Minibinder mutations against SufT

The target is the Fe-S protein maturation auxiliary factor SufT, from the Bacteroidota/Chlorobiota group.

Target sequence: MSRERTPKEQELFLKLKGVIDPELMVNIIDLGLVYDVKIDEEKNIIHVEMTLTSPGCPMGDMIMEDIKQLIINNYTEYEPDIQLIWNPPWTLENLTEDGKRFLNR

Starting binder: DPEIRRLLRRIERLIRRLRRILRRADNPDSEDARVLRQLIRLYRRFLRRARRFVDDPDHPQFTPAYLREAVRIVRRSVRIYRRRVAEENRR

In silico complex, binder last:
Amino acid sequence: MSRERTPKEQELFLKLKGVIDPELMVNIIDLGLVYDVKIDEEKNIIHVEMTLTSPGCPMGDMIMEDIKQLIINNYTEYEPDIQLIWNPPWTLENLTEDGKRFLNR
Amino acid sequence: DPEIRRLLRRIERLIRRLRRILRRADNPDSEDARVLRQLIRLYRRFLRRARRFVDDPDHPQFTPAYLREAVRIVRRSVRIYRRRVAEENRR
Repeated sequence: MSRERTPKEQELFLKLKGVIDPELMVNIIDLGLVYDVKIDEEKNIIHVEMTLTSPGCPMGDMIMEDIKQLIINNYTEYEPDIQLIWNPPWTLENLTEDGKRFLNR
Repeated sequence: DPEIRRLLRRIERLIRRLRRILRRADNPDSEDARVLRQLIRLYRRFLRRARRFVDDPDHPQFTPAYLREAVRIVRRSVRIYRRRVAEENRR
């Protein structure tokens, strides 16, 4: 069952367009790297479930650090919890239409 | 480690080159300028972490091979954004 994002979760999802994958030079939302964003109001935790285009990318840790800083700076009462998953793996089908256009540049 | 030190200096020089490219952008509000600023922020954060942690046993990933790959990524950004900013300025 697909889950509808709350307004705050949708706001964060859009803010994540400010995080760039330095290998592809496209934001992580339009690459389809972010699988889910969930704000736990009971525990004040923001969960981000995401992947990378390939394992072992040296800038992958920096992408995750960028997300953590974005959350810390904009949602100050919340603890970021970023989960890196590899299944399902990222493919080109994950790109949004804007992501396809940006990648072709 | 002299190789690590050399690689960190190379990353720093490449980031400085990206900052010069950004300063030469006629339209600082363009999508290219915006992405370039975000890349510079990310690369500067990486450099600071690398300098802090290269001799830290709790951060063993900061090897010469890892830093050589970081150099490749930043150098590619210089090549691409030199072209993109120049093309944008001609419009």

All structures and outcomes here are computed predictions, and none has been tested by experiment.

Mutant 1. Flag on L42->M, in the binder's second helix: possible affinity gain. L42 rests against target P22 and M62. Methionine keeps both and also reaches target I63 and D66, so its longer, flexible side chain probably fills this largely hydrophobic site better. The hydrogen bond to the target's G18 backbone passes from binder R41 to Q38. This mutant becomes the working design.

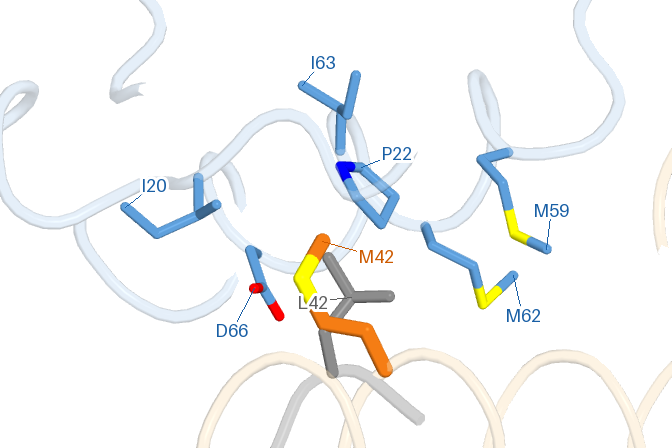
L42->M, with the old side chain in gray, the new one in orange and target residues, including P22, M62, I63 and D66, in blue. Throughout, dashed lines are the polar contacts of just the one model drawn; the text counts only contacts that most of the models share.

Mutant 2. The model says R34->Q, in helix 2, leaves binding about as strong as before. Neither side chain makes steady contact with the target, which probably explains the indifference. Elsewhere, binder E31 picks up target F102 and binder Q38 loses its backbone hydrogen bond. The working design keeps R34.

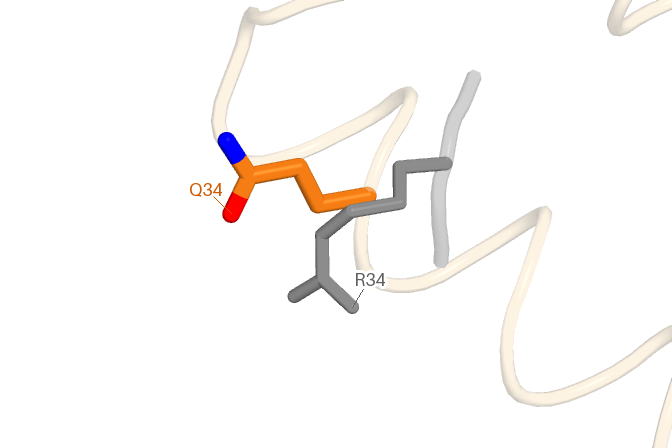
R34->Q, with no target residue near enough to be drawn.

Mutant 3. Once M42->Q, F46->V and R49->M are introduced in helix 2, the predicted interaction weakens sharply. The model cannot place the binder reliably, so the new contacts are unknown. In the working design, all three positions touch target M62, F46 also covers P58 and M59, and R49 forms a salt bridge with D61. Adding polarity, removing a ring and removing a charge could each hurt. None is kept.

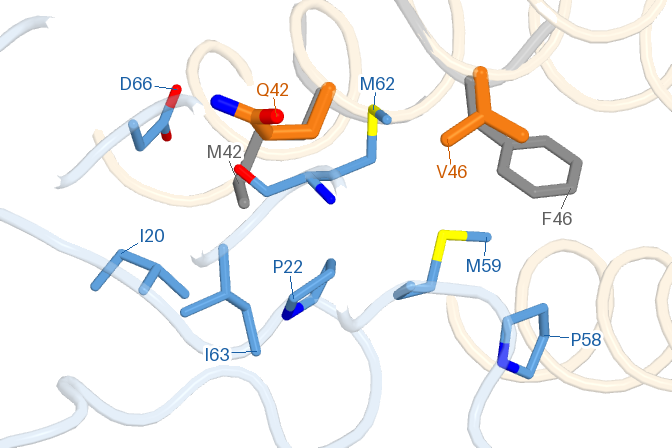
M42->Q and F46->V laid onto the earlier design's pose, near target P22, P58, M59 and M62.

Mutant 4. On this prediction, E69->T, R76->M and R84->K in helix 3 would make binding much weaker. Again the binder's placement is uncertain. Methionine cannot replace the hydrogen bond from R76 to the target's E23 backbone, and threonine may fall short of target P58, which E69 touches. Lysine retains the positive charge that R84 holds near target R105. The cause is unresolved, and the working design stands.

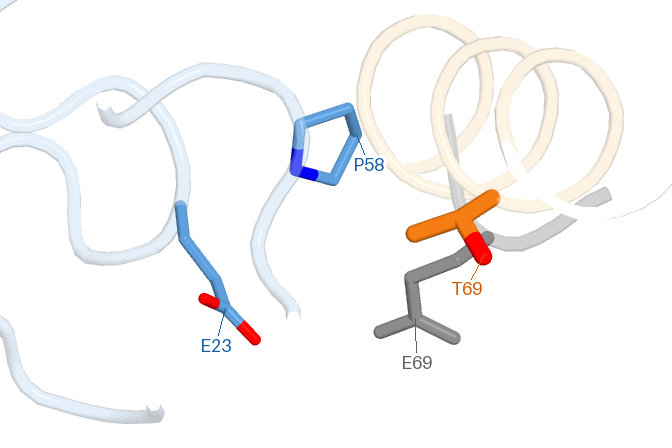
E69->T, with target E23 and P58.

Mutant 5. Flag on Q38->F, Y43->I and R84->Q: possible large affinity loss. F38 lies against target G18 and I20 but cannot make glutamine's hydrogen bond, and Q84 only grazes target R105. Y43 contacts target P22 and M59 and hydrogen-bonds to the P22 backbone, whereas I43 has no steady partner. Losing that ring's reach is a plausible cause, though it is not tested alone. The mutant is dropped.

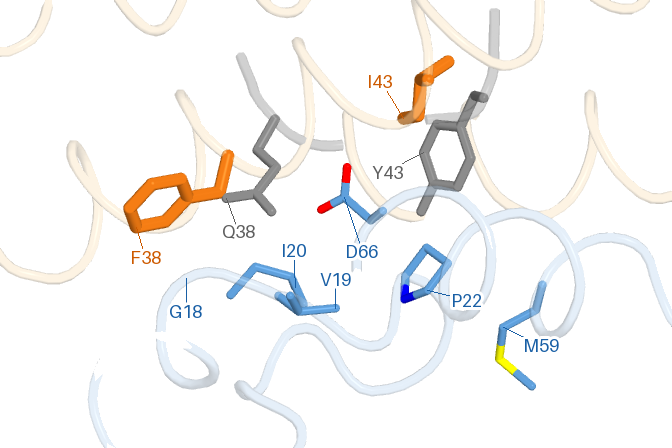
Q38->F and Y43->I, with target G18, I20, P22 and M59.

Mutant 6. The model says Y66->F, S77->P and I80->V in helix 3 strengthen the interface. F66 stays on target P58 while giving up tyrosine's hydrogen bond to its backbone. P77 sits against target M25, which serine hardly reached, and V80 keeps isoleucine's contact with M25. More nonpolar surface against proline and methionine may be the benefit, although proline can strain a helix. All three enter the working design.

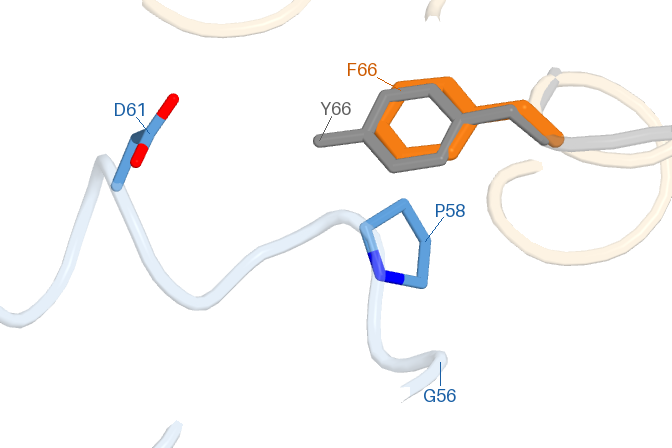
Y66->F, with target G56, P58 and D61.

Mutant 7. Once F66->Y is introduced alone, the predicted interaction weakens. The ring still meets target P58, and the backbone hydrogen bond returns. This reversal isolates position 66 and shows that phenylalanine is favored here, perhaps because the bond does not repay the cost of taking a hydroxyl out of water. F66 stays.

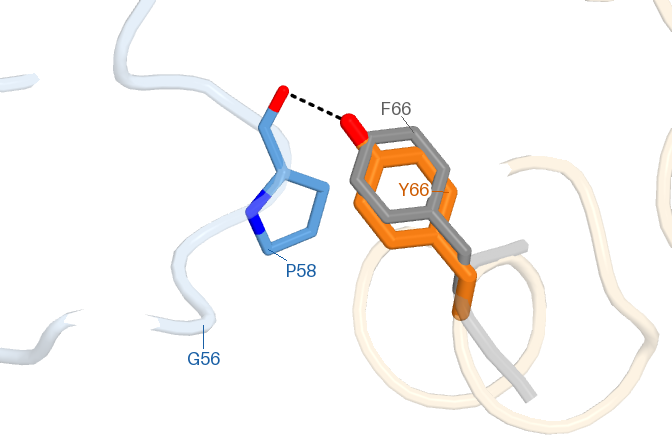
F66->Y, with target G56 and P58.

Mutant 8. On this prediction, M42->Q, F66->W and E69->Y would make binding far weaker. No trustworthy arrangement of the complex emerges. Glutamine replaces a nonpolar contact with target P22, M62 and I63, while two bulkier side chains could crowd target P58. M42->Q also appears in mutant 3, which makes it a suspect without isolating it. Nothing carries forward.

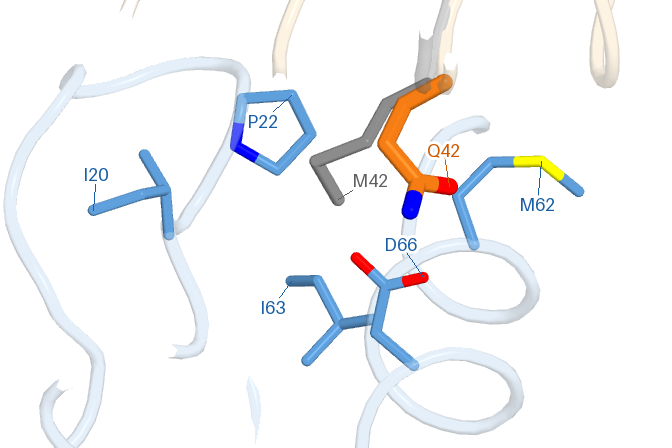
M42->Q laid onto the earlier design's pose, near target P22, M62 and I63.

Mutant 9. Flag on D32->N, V35->I and V85->I: possible no-op for affinity. N32 gives up aspartate's salt bridge with target R105. I35 loses valine's faint contact with target I20 and M25, and position 85 has no steady contact either way. The salt bridge therefore looks dispensable, unless the other mutations offset its loss. The working design is unchanged.

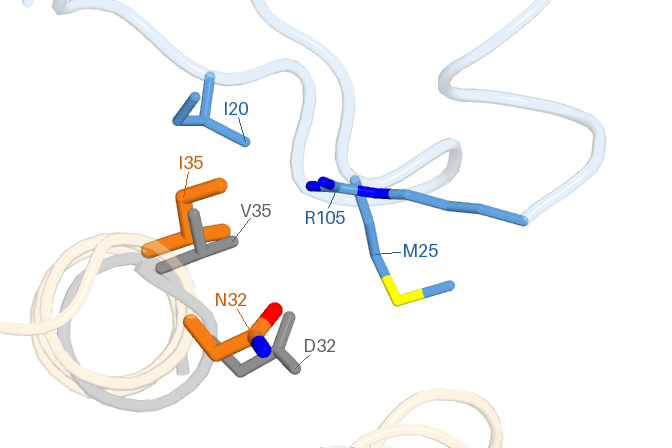
D32->N and V35->I, with target I20, M25 and R105.

Mutant 10. The model says R45->W, F66->Y and V80->T greatly weaken the interface. W45 lies along target E65, D66 and Q69 but cannot form arginine's salt bridge with D66. Binder R49 also loses its bridge to target D61, which now hydrogen-bonds to Y66. T80 still touches target M25. Poorer charge pairing on this acidic helix probably adds to the known cost of Y66. The mutant is set aside.

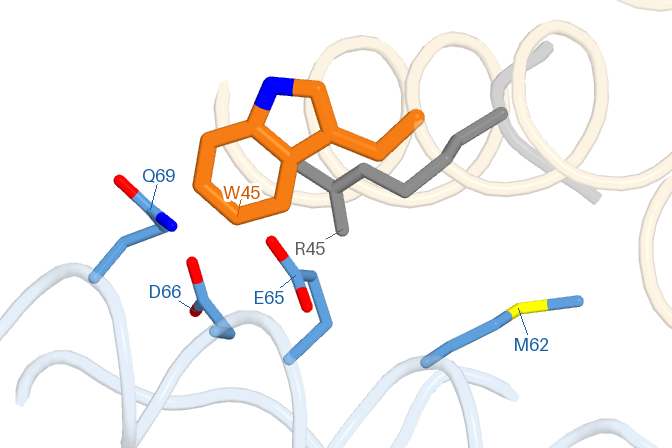
R45->W, with target M62, E65, D66 and Q69.

Mutant 11. Once L39->M, A70->P and I73->K are introduced, the predicted interaction weakens markedly. M39 adds target I20 to leucine's contacts, and P70 stays on target P58, though it may distort helix 3. K73 gains a salt bridge with target E23 but leaves P58 and M59, and binder R76 loses its hydrogen bond to E23. The new charge pair seems not to cover these losses. None is retained.

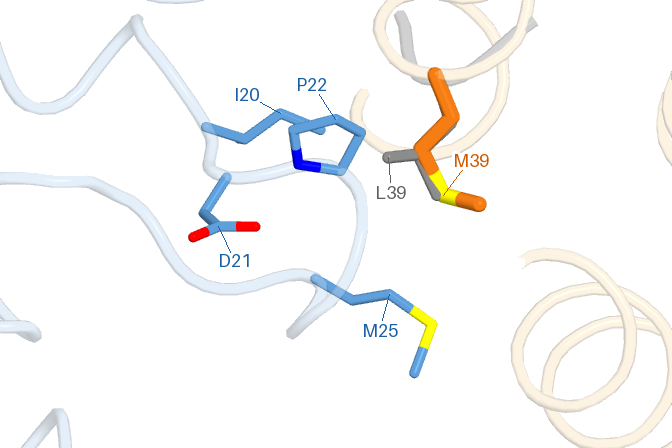
L39->M, with target I20, P22 and M25.

Mutant 12. On this prediction, Q38->P, Y43->P and F66->Y would make binding much weaker. Both prolines lose hydrogen bonds to the target backbone, at G18 and P22 respectively. The binder shifts, and its F46 comes off target M62. Two prolines probably disturb helix 2, on top of the less favorable Y66. The working design stands.

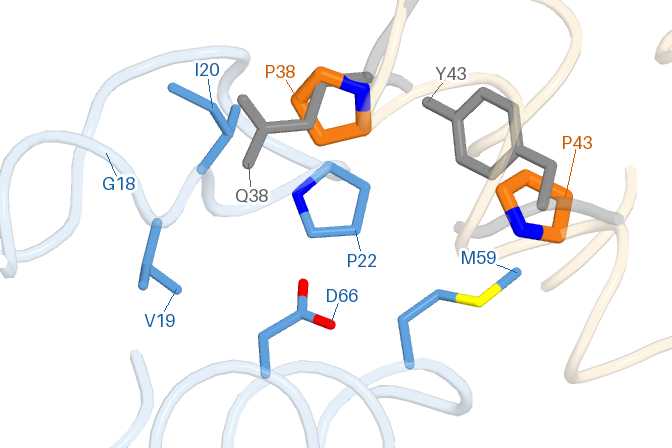
Q38->P and Y43->P, with target G18, I20, P22 and M59.

Mutant 13. Flag on F46->L, A70->S and R84->Q: possible large affinity loss. L46 keeps target M59 and M62, but neither it nor S70 retains the earlier contact with target P58. Q84 loses arginine's hydrogen bond to the target's R105 backbone, and binder R49 loses its salt bridge. Thinner coverage of P58 is one plausible explanation among these. The mutant is dropped.

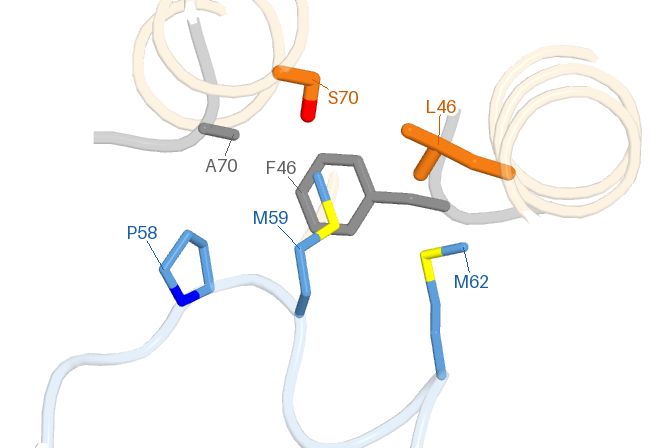
F46->L and A70->S, with target P58, M59 and M62.

Mutant 14. The model says M42->Y weakens the interface substantially. Tyrosine keeps target P22 and M62 and adds hydrogen bonds to D66 and the I20 backbone, but loses I63. Farther away, binder A70 leaves target P58 and binder V80 leaves target M25. The rigid ring may fit poorly where methionine can bend, disturbing the seating of helix 3. M42 stays.

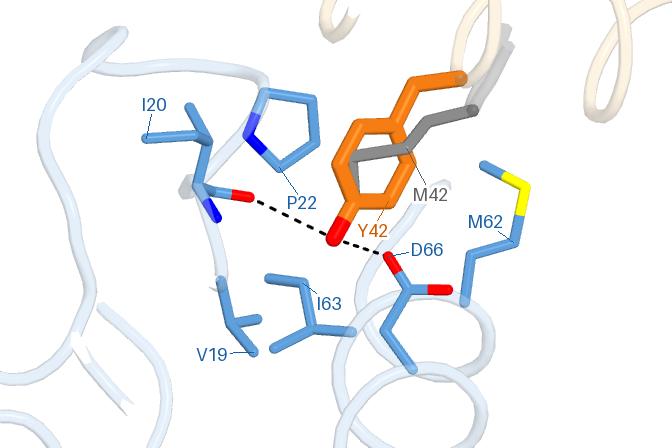
M42->Y, with target I20, P22, M62, I63 and D66.

Mutant 15. Once Y43->H, A70->T and I73->V are introduced, the predicted interaction weakens sharply. H43 trades target P22 and M59 for M62. T70 also moves to M62, and both it and the shorter V73 lose target P58. As in mutant 13, uncovering P58 accompanies a poor outcome, though the contributions cannot be separated. None is kept.

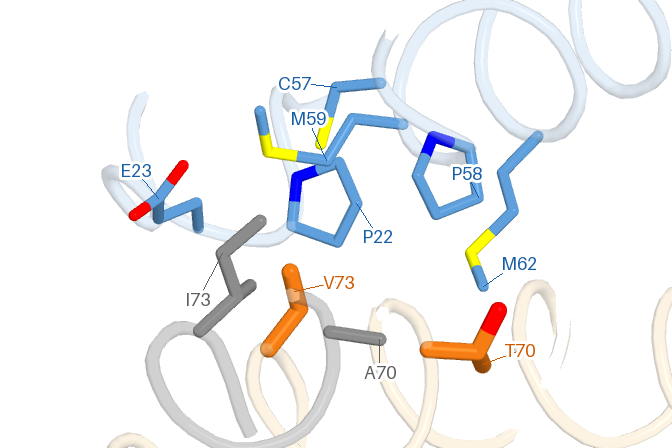
I73->V and A70->T, with target E23, P58, M59 and M62.

Mutant 16. On this prediction, D32->N, Q38->R and Y43->F would make binding stronger. N32 again gives up the salt bridge with target R105. R38 lies along target G18 and I20 without glutamine's hydrogen bond. F43 also sheds a backbone hydrogen bond, keeping target P22 and exchanging M59 for M62. A nonpolar ring may suit this site, as at position 66, but no mutation is isolated here. All three join the working design.

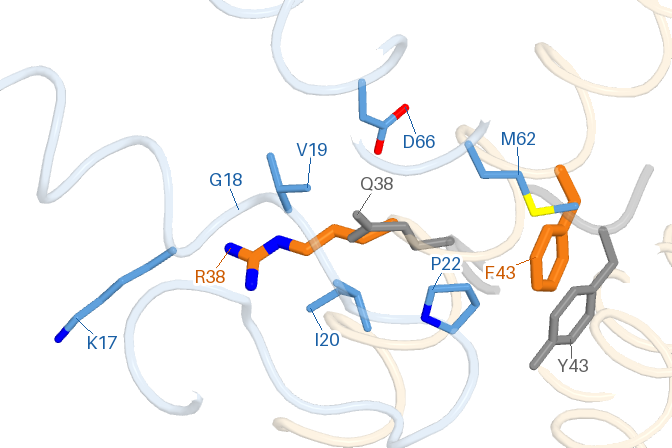
Q38->R and Y43->F, with target G18, I20, P22 and M62.

The best design overall is mutant 16, which carries D32->N, Q38->R, L42->M, Y43->F, Y66->F, S77->P and I80->V. Its interface is modelled with confidence, and its predicted binding is far better than that of the starting binder.

Final binder: DPEIRRLLRRIERLIRRLRRILRRADNPDSENARVLRRLIRMFRRFLRRARRFVDDPDHPQFTPAFLREAVRIVRRPVRVYRRRVAEENRR

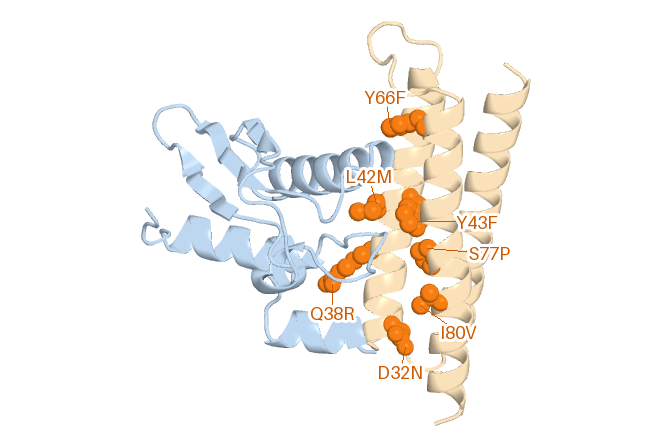
The final complex, with the target in pale blue, the binder in pale orange and side chains that differ from the start as orange spheres.

The predictions favor a binder that covers target I20, P22, P58, M59, M62 and I63 with well-fitted nonpolar side chains. The firmest evidence is for flexible methionine at binder position 42, over leucine or tyrosine, and for phenylalanine over tyrosine at 66. Mutations made in groups suggest keeping large rings at 43 and 46, isoleucine at 73 and a small nonpolar residue at 70. Binder L39 covers target I20 and P22, while P77, V80 and Y81 surround target M25.

Around that core, the favored design pairs arginines with the target's acids: binder R45 with D66, R49 with D61 and E65, and R76 with E23. Binder positions 32, 34, 35 and 85 appear tolerant of the modest changes tried. The predictions argue against polar or charged replacements in the core, prolines at 38 and 43 together, and hydrogen bonds or salt bridges gained at the expense of nonpolar fit.